Shaping a nanobody against a bacterial VOC domain-containing protein

The target is a bacterial VOC domain-containing protein, with this sequence: MSLKFSPGKNIAIKVPNHEFEQTVAFYADILGLTRLSLQDVDAVDSVAFEFGDKNLWIDAVDNLSQAEVWLEIATNSIEEAANYLEQKGVSRRDKIEPLPSGLKGFWISSPTNIIHLIHEEPVSR

The starting nanobody, numbered sequentially along its chain, is: QVQLVESGGGSVQAGGSLRLSCAASGNTSIIWVMGWFRQAPGKEREGVAALIVADGTTYYADSVKGRFTVSLDNAKNTVYLQMNSLKPEDTALYYCAAAYFVHPKLWYVAKNYDYWGQGTQVTVSA

The two are predicted to dock like this:
Amino acid sequence: MSLKFSPGKNIAIKVPNHEFEQTVAFYADILGLTRLSLQDVDAVDSVAFEFGDKNLWIDAVDNLSQAEVWLEIATNSIEEAANYLEQKGVSRRDKIEPLPSGLKGFWISSPTNIIHLIHEEPVSR
Amino acid sequence: QVQLVESGGGSVQAGGSLRLSCAASGNTSIIWVMGWFRQAPGKEREGVAALIVADGTTYYADSVKGRFTVSLDNAKNTVYLQMNSLKPEDTALYYCAAAYFVHPKLWYVAKNYDYWGQGTQVTVSA
């Protein structure tokens, strides 16, 4: 099976704490996107919106000086993806955020330092 | 390819119990989450419960907490939904679903699940 990549389901906008409420208001009140209810008592740090076939997250992050966008990429083989990206000189960012328990994946930086989660799932082709 | 087959639905009086089963077959080794959804006539499909395969973590809709329990038998690749203290409001078509990844805080969002069963009817009479 040849190595493949496809877009994942989540896009995150990480924002400084002081920009969180105004950013949420922009998407919820000005743009009118549908807010998703989060299953967590600590939802004050995150909000999710419907965004076509994606989930759009707004996450407040300590010690961030400006907003960042984090993306998600699925691959059909996590081991082959890791080897391939290493061969191409792509930087790993594995300590930037914990992964959910049991998820096969890792974090990378693009050449412009955009964070991407790479995770394993079957990719149709 | 993953196939999901539900069973265990039926009719019961309020206060009764039912146990739903969902057998998974095919390429199940990388399924990260399995869940139960339900859809009542005229309503949108809603998340009921979910279980993370790797560590057994469970999630429940507020309307079923304390009454429903989701569990997994890894040897049989089968997830169960034990439904106790059933109410007429629980009447719905119940679906099993599976995904290779769903963000845990959005476990209830149906569009994020990759595979679905055909559903099993649960009817709770007053």
């Amino acid at each position: 099976m040849s190595l493949k990549f496809s877009p994942g389901k989540n896009i995150a906008i990480k924002v400084p704490n002081h920009e969180f409420e105004q950013t949420v208001a922009f998407y919820a009140d000005i743009l009118g996107l549908t807010r998703l209810s989060l299953q967590d008592v600590d939802a004050v740090d995150s909000v999710a919106f419907e965004f076509g076939d994606k989930n759009l997250w707004i996450d407040a992050v300590d010690n961030l000086s400006q907003a960042e966008v984090w993306l998600e990429i699925a691959t059909n083989s996590i081991e082959e993806a890791a080897n391939y990206l290493e061969q191409k000189g792509v930087s790993r960012r594995d300590k930037i955020e914990p992964l959910p328990s049991g998820l096969k994946g890792f974090w990378i930086s693009s050449p412009t330092n955009i964070i991407h989660l790479i995770h394993e799932e079957p990719v149709s082709r | 390819q993953v196939q999901l087959v539900e069973s265990g639905g039926g009719s019961v009086q309020a206060g009764g119990s039912l146990r739903l089963s969902c057998a998974a077959s095919g390429n199940t080794s990388i399924i990260w989450v399995m869940g139960w959804f339900r859809q009542a006539p005229g309503k949108e499909r809603e998340g009921v419960a979910a279980l993370i395969v790797a560590d057994g973590t469970t999630y429940y809709a507020d309307s079923v907490k304390g009454r429903f329990t989701v569990s997994l038998d890894n040897a049989k690749n089968t997830v169960y939904l034990q439904m106790n203290s059933l109410k007429p409001e629980d009447t719905a078509l119940y679906y099993c679903a599976a995904a290779y990844f769903v963000h845990p805080k959005l476990w209830y969002v149906a569009k994020n699940y990759d595979y679905w069963g055909q559903g099993t009817q649960v009817t709770v009479s007053a």

Every structure and every verdict on binding here comes from computational prediction rather than measurement.

The first candidate carries V109N+K111R, both in the binder's CDR3 loop, and predicted affinity increases. The starting nanobody has no reliably modelled position on the target, so there are no old contacts to compare. Now N109 hydrogen bonds to the backbone of target S37, while R111 lies against target E50 and hydrogen bonds to target N55 and the backbone of G52 and K54. These directional bonds plausibly help locate the loop, though neither mutation can be credited alone. This becomes the working design.

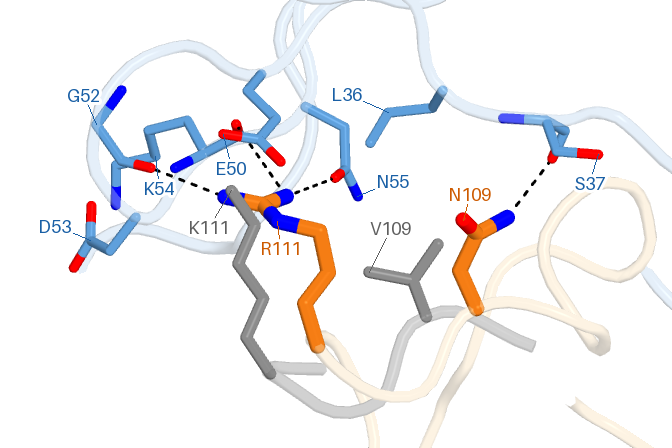
V109N+K111R near target S37, E50, G52, K54 and N55, with old side chains gray, new ones orange and target residues blue. Only one of the repeated predictions is pictured each time, with dashes for its possible hydrogen bonds; only those that persist from model to model count as bonds in the text.

With W32Y in CDR1, predicted binding is much stronger. The tryptophan hydrogen bonds to the backbone of target S101. Tyrosine keeps that bond and also settles against the target loop at S101, G102 and L103, while binder D55 gains a hydrogen bond to the backbone of target G102. The smaller ring probably fits this loop more closely while still offering a polar group. Y32 joins the working design.

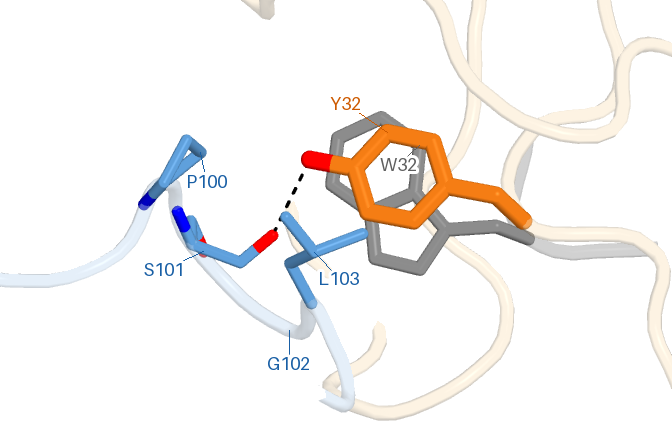
W32Y beside target P100, S101, G102 and L103.

Next comes F101L+Y108N in CDR3, and predicted affinity is lower. Binder F101 rests against target E72, P100, L103 and H119, whereas leucine reaches only L103 and H119. Binder Y108 covers target S37 and Q39 and hydrogen bonds to the S37 backbone, but asparagine merely grazes S37. Both mutations give up a broad aromatic surface, so either could be responsible, and neither is kept.

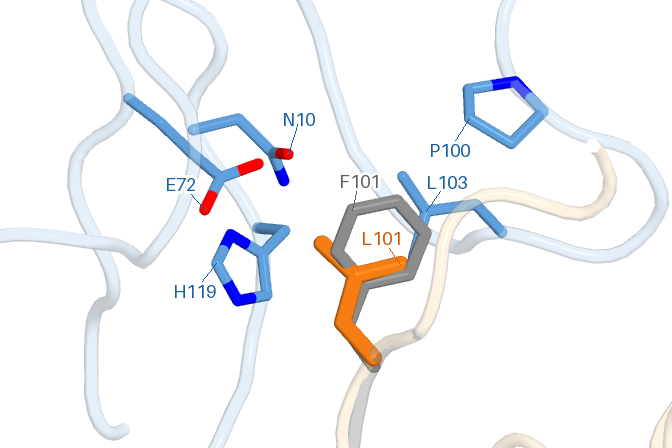
F101L among target N10, E72, P100, L103 and H119.

D55E, in CDR2, leaves predicted affinity about the same. Aspartate and glutamate both hydrogen bond to target S101 and the backbone of G102. The longer glutamate adds some packing against those residues, while binder P104 loses its contact with target P100. The shared carboxylate seems to do the same job at either length. The working design retains D55.

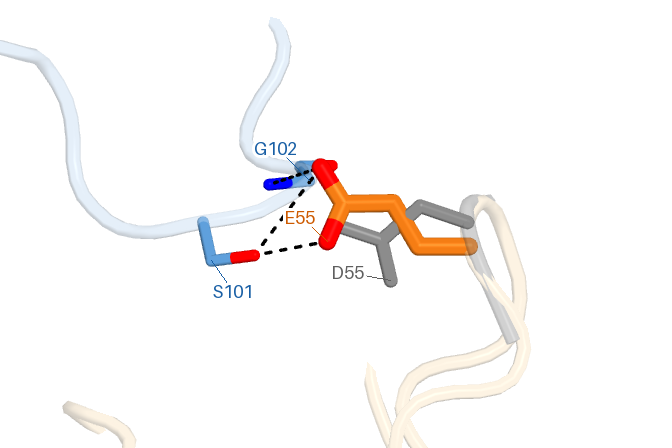
D55E next to target S101 and G102.

When CDR3 carries N109M+D114F, predicted affinity decreases sharply. In the working design N109 now only brushes target L36, and methionine makes fuller contact with it. Phenylalanine, however, gives up the salt bridge between binder D114 and target K9 and finds no lasting partner. Binder R111 also loses its contacts with target E50 and G52, and binder N112 its hydrogen bond to target N55. A little hydrophobic packing apparently cannot pay for this disturbed polar network, and the pair is dropped.

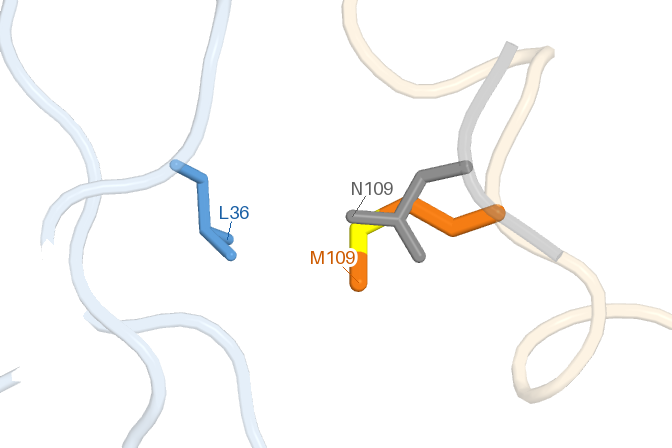
N109M beside target L36.

The CDR3 pair Y100S+L106Y makes predicted binding much weaker. In the working design, Y100 lies against target E121 and P122, and L106 nestles among target L36, L38, N55 and W57. The candidate cannot be placed on the target with confidence, so its contacts are unknown. Serine may be too small to replace a ring, and tyrosine may crowd the leucine's site. Neither is carried forward.

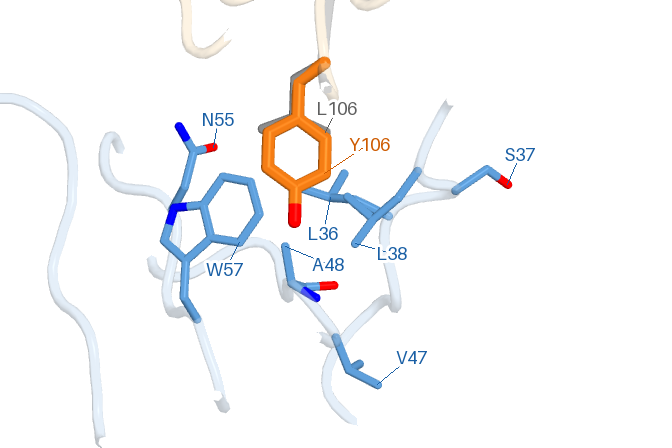
L106Y laid onto the earlier design's pose, near target L36, L38, N55 and W57.

For L106E+W107T, also in CDR3, predicted affinity is far lower. Again no dependable binding arrangement emerges. Glutamate would bring a charge into the largely hydrophobic patch of target L36, L38 and W57, where shedding its water should be costly. Threonine would offer much less surface than binder W107 presents to target Q39. Both are reasonable suspects, and the working design stays as it is.

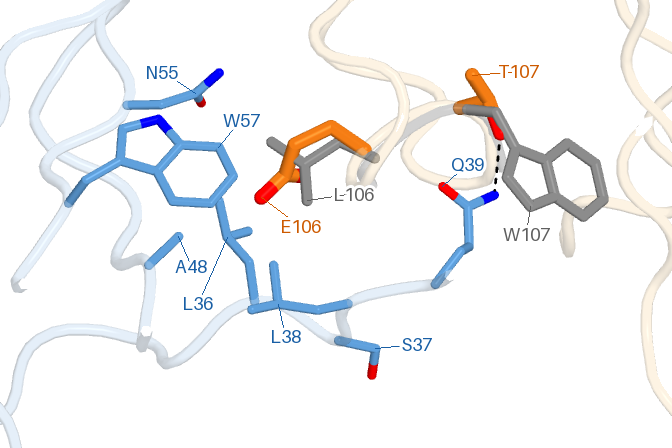
L106E+W107T with target L36, L38, Q39, N55 and W57.

In CDR1, I30V+Y32F gives much weaker predicted binding. Binder I30 touches target E121 and P122, and valine shifts to E120 and P122. Phenylalanine stays against target G102 and L103 but loses the tyrosine's packing and backbone hydrogen bond at S101. Binder D55 also loses its bond to target G102. This suggests that the tyrosine hydroxyl helps organize the contacts with this loop, although the valine may share the blame. Both mutations are discarded.

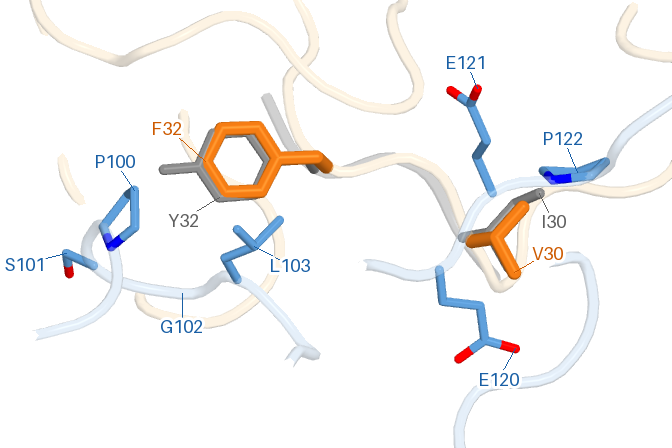
I30V+Y32F with target P100 to L103 and E120 to P122.

Predicted affinity decreases with F101L+H103W in CDR3. Leucine again fails to reach target E72 and P100. Binder H103 leans on target W57, and tryptophan keeps that contact while adding target P100 and W107. Elsewhere binder N109 gains packing against target L36, but binder D55 loses its bond to the backbone of target G102. Added contacts need not mean a better fit, and the candidate is set aside.

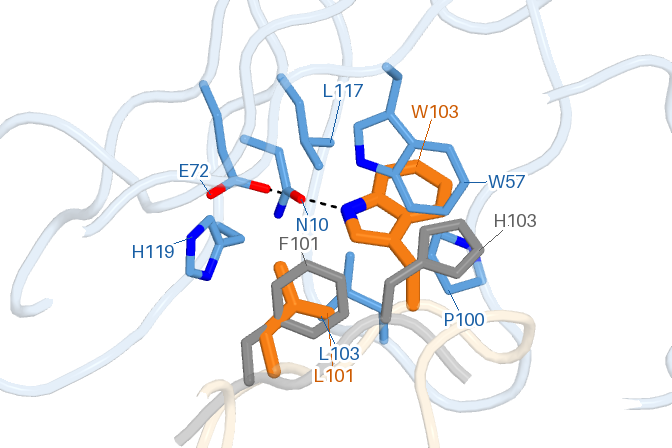
F101L+H103W among target W57, E72, P100, L103 and H119.

With K105S+Y108S in CDR3, predicted binding is essentially unchanged. Serine 105, like the lysine, touches target W57 and makes a backbone-to-backbone hydrogen bond with target Q39, a bond that needs no particular side chain. Serine 108 loses the tyrosine's hydrogen bond and only skims target S37 and Q39. The ring at 108 therefore looks dispensable, which points toward F101L as the likelier problem in F101L+Y108N. Neither serine is adopted.

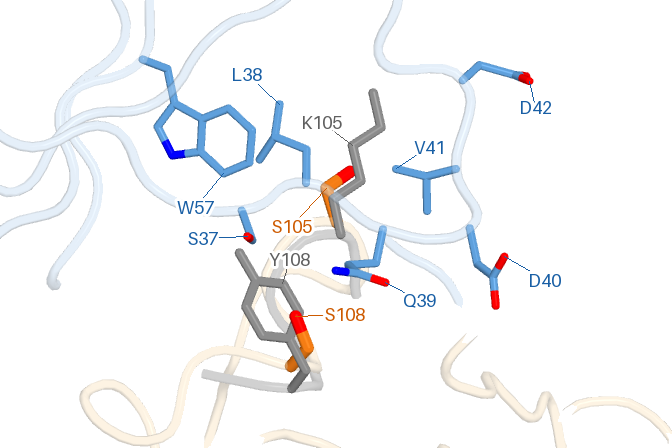
K105S+Y108S alongside target S37 to D42 and W57.

The CDR3 mutations L106I+D114E leave predicted affinity about level. Isoleucine keeps the leucine's contacts with target L36, N55 and W57, though not L38. Glutamate preserves the salt bridge to target K9 but comes close to the like charge of target E121. Each mutation conserves the original chemistry, aliphatic at one position and acidic at the other, which probably explains the tolerance. The working design keeps L106 and D114.

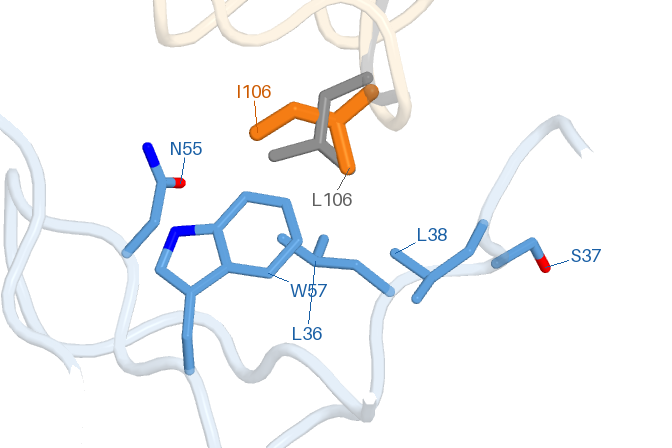
L106I among target L36, S37, L38, N55 and W57.

Combining CDR1 and CDR3 mutations in I30S+F101L, predicted affinity decreases greatly. Serine keeps the isoleucine's contact with target P122 but loses E121, and leucine once more lets go of target E72 and P100. The drop is larger than in the other F101L candidates, suggesting that a small polar residue at position 30 has a cost of its own. This pair is not kept.

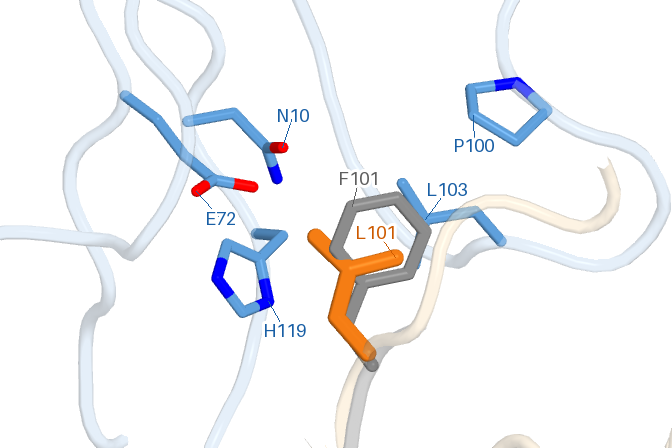
F101L with target N10, E72, P100, L103 and H119 around it.

R111K restores the starting residue in CDR3, and predicted binding hardly changes. Arginine's packing against target E50 and its hydrogen bonds to target N55 and the G52 backbone give way to a lysine salt bridge with E50. Either long, positive side chain seems to suit this spot. That hints that V109N mattered more in the first candidate, although the background now differs. R111 stays.

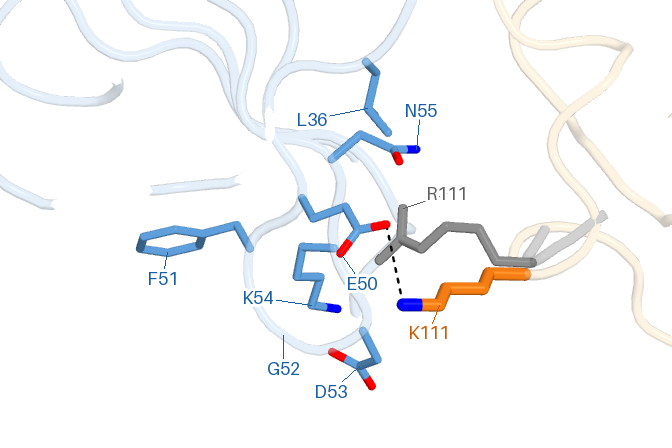
R111K near target L36 and E50 to N55.

For L106Y+N112A in CDR3, predicted binding is far weaker. The modelled complex is too uncertain to yield contacts. Tyrosine may again be too bulky for the leucine's place among target L36, L38, N55 and W57. Binder N112 hydrogen bonds through its backbone to target K9 and through its side chain to target N55, and alanine could not make the latter bond. The working design is unchanged.

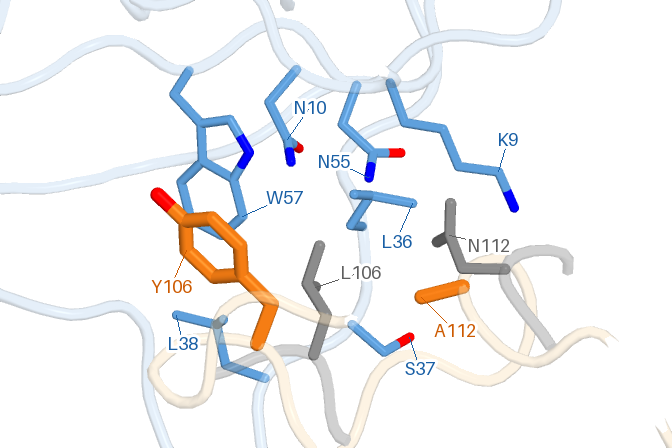
L106Y+N112A with target K9, L36, L38, N55 and W57.

Y100D+L106D puts two aspartates into CDR3, and predicted affinity is much lower. No trustworthy placement is found. The old side chains supply packing surface, Y100 against target E121 and P122 and L106 against the patch around target W57. An aspartate at 100 might be repelled by target E121, and one at 106 would face mostly nonpolar neighbors. Neither is retained.

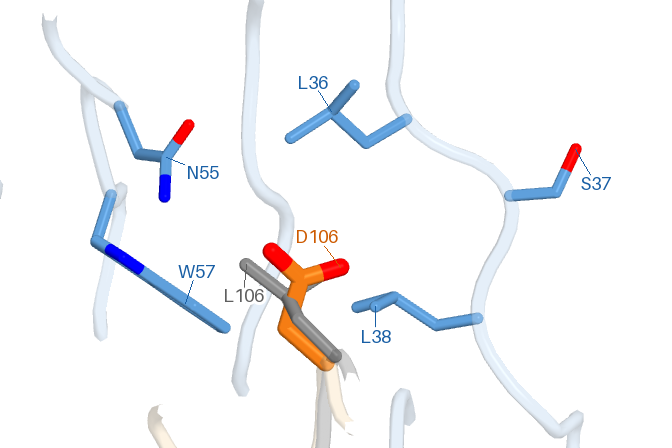
L106D near target L36, S37, L38, N55 and W57.

With I30W+Y108Q, in CDR1 and CDR3, predicted affinity is higher. Tryptophan keeps the isoleucine's contacts with target E121 and P122 and extends to target N76 and E120. Glutamine loses the tyrosine's hydrogen bond and only lightly touches target S37, L38 and Q39, but binder W107 gains a hydrogen bond to target Q39 and binder N109 packs against target L36. The broader ring at 30 is an appealing explanation, though the adjustments around 108 may contribute too. Both mutations enter the working design.

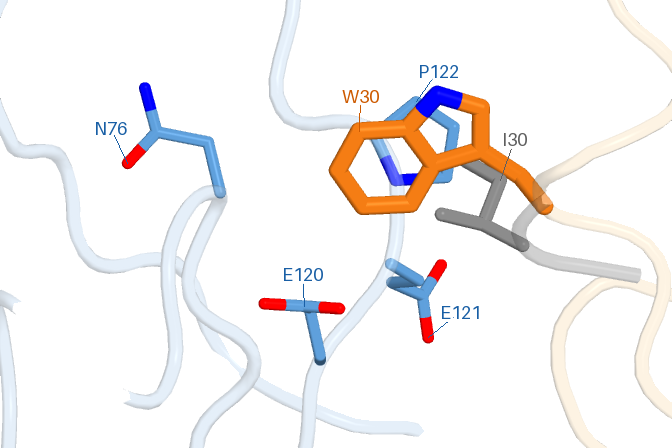
I30W beside target N76, E120, E121 and P122.

On this background, L106Y+D114S in CDR3 makes predicted binding much weaker. The candidate has no well-defined position on the target. Serine lacks the charge with which binder D114 pairs with target K9, and tyrosine again replaces the leucine that fits among target L36, L38, N55 and W57. Every candidate containing L106Y fares this badly, which casts suspicion on it, although it is never tested alone. The pair is dropped.

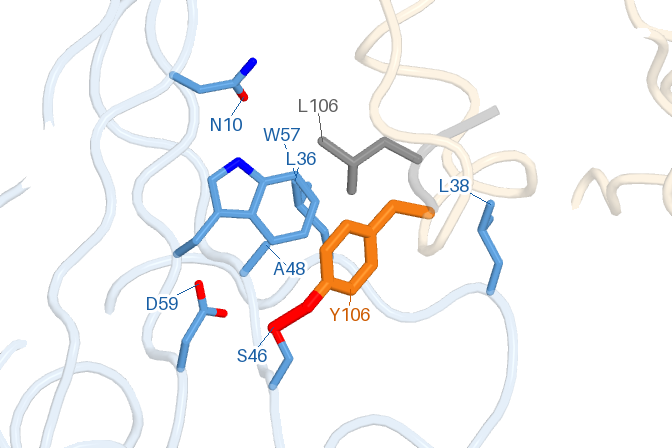
L106Y among target L36, L38, S46, A48, W57 and D59.

The best design overall is the starting nanobody with I30W+W32Y+Y108Q+V109N+K111R. Its predicted binding is much stronger than at the start, and its interface is modelled with confidence.

Its sequence is: QVQLVESGGGSVQAGGSLRLSCAASGNTSWIYVMGWFRQAPGKEREGVAALIVADGTTYYADSVKGRFTVSLDNAKNTVYLQMNSLKPEDTALYYCAAAYFVHPKLWQNARNYDYWGQGTQVTVSA

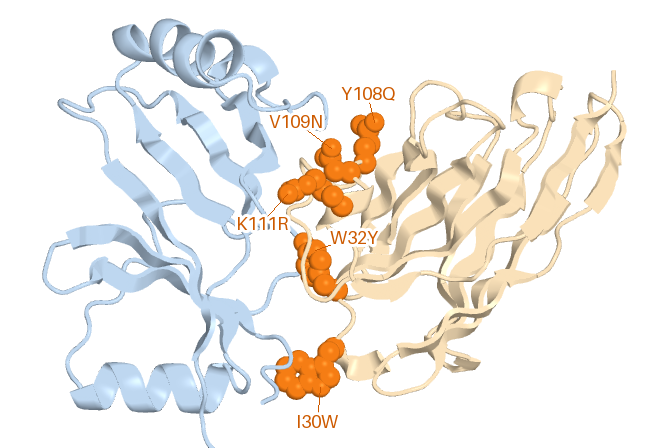
The whole final complex, with the target pale blue, the binder pale orange and the side chains that differ from the start as orange spheres.

The predictions favor a binder that meets the target loop from P100 to L103 with both rings and hydrogen bonds. Tyrosine at binder position 32 has the clearest support, as the only gain traced to a single mutation. It works alongside an acid of either length at 55 and phenylalanine at 101. Around target E121 and P122, the favored binder residues are large aromatics, W30 and Y100.

Further along CDR3, the predictions favor leucine or isoleucine at 106 for the hydrophobic patch around target L36 and W57. Polar partners complete the interface: asparagine at 109 for the target S37 backbone, arginine or lysine at 111 for target E50, asparagine at 112 for target N55, and an acid at 114 for target K9. The side chains at binder positions 105 and 108 appear more forgiving.

The binder changes to avoid are tyrosine or an acid at 106, smaller side chains at 30, 100 or 101, loss of the hydroxyl at 32, and loss of the negative charge at 114. Each of these warnings is inferred from paired mutations, and those at 106 and 101 have the most repeated support in the predictions.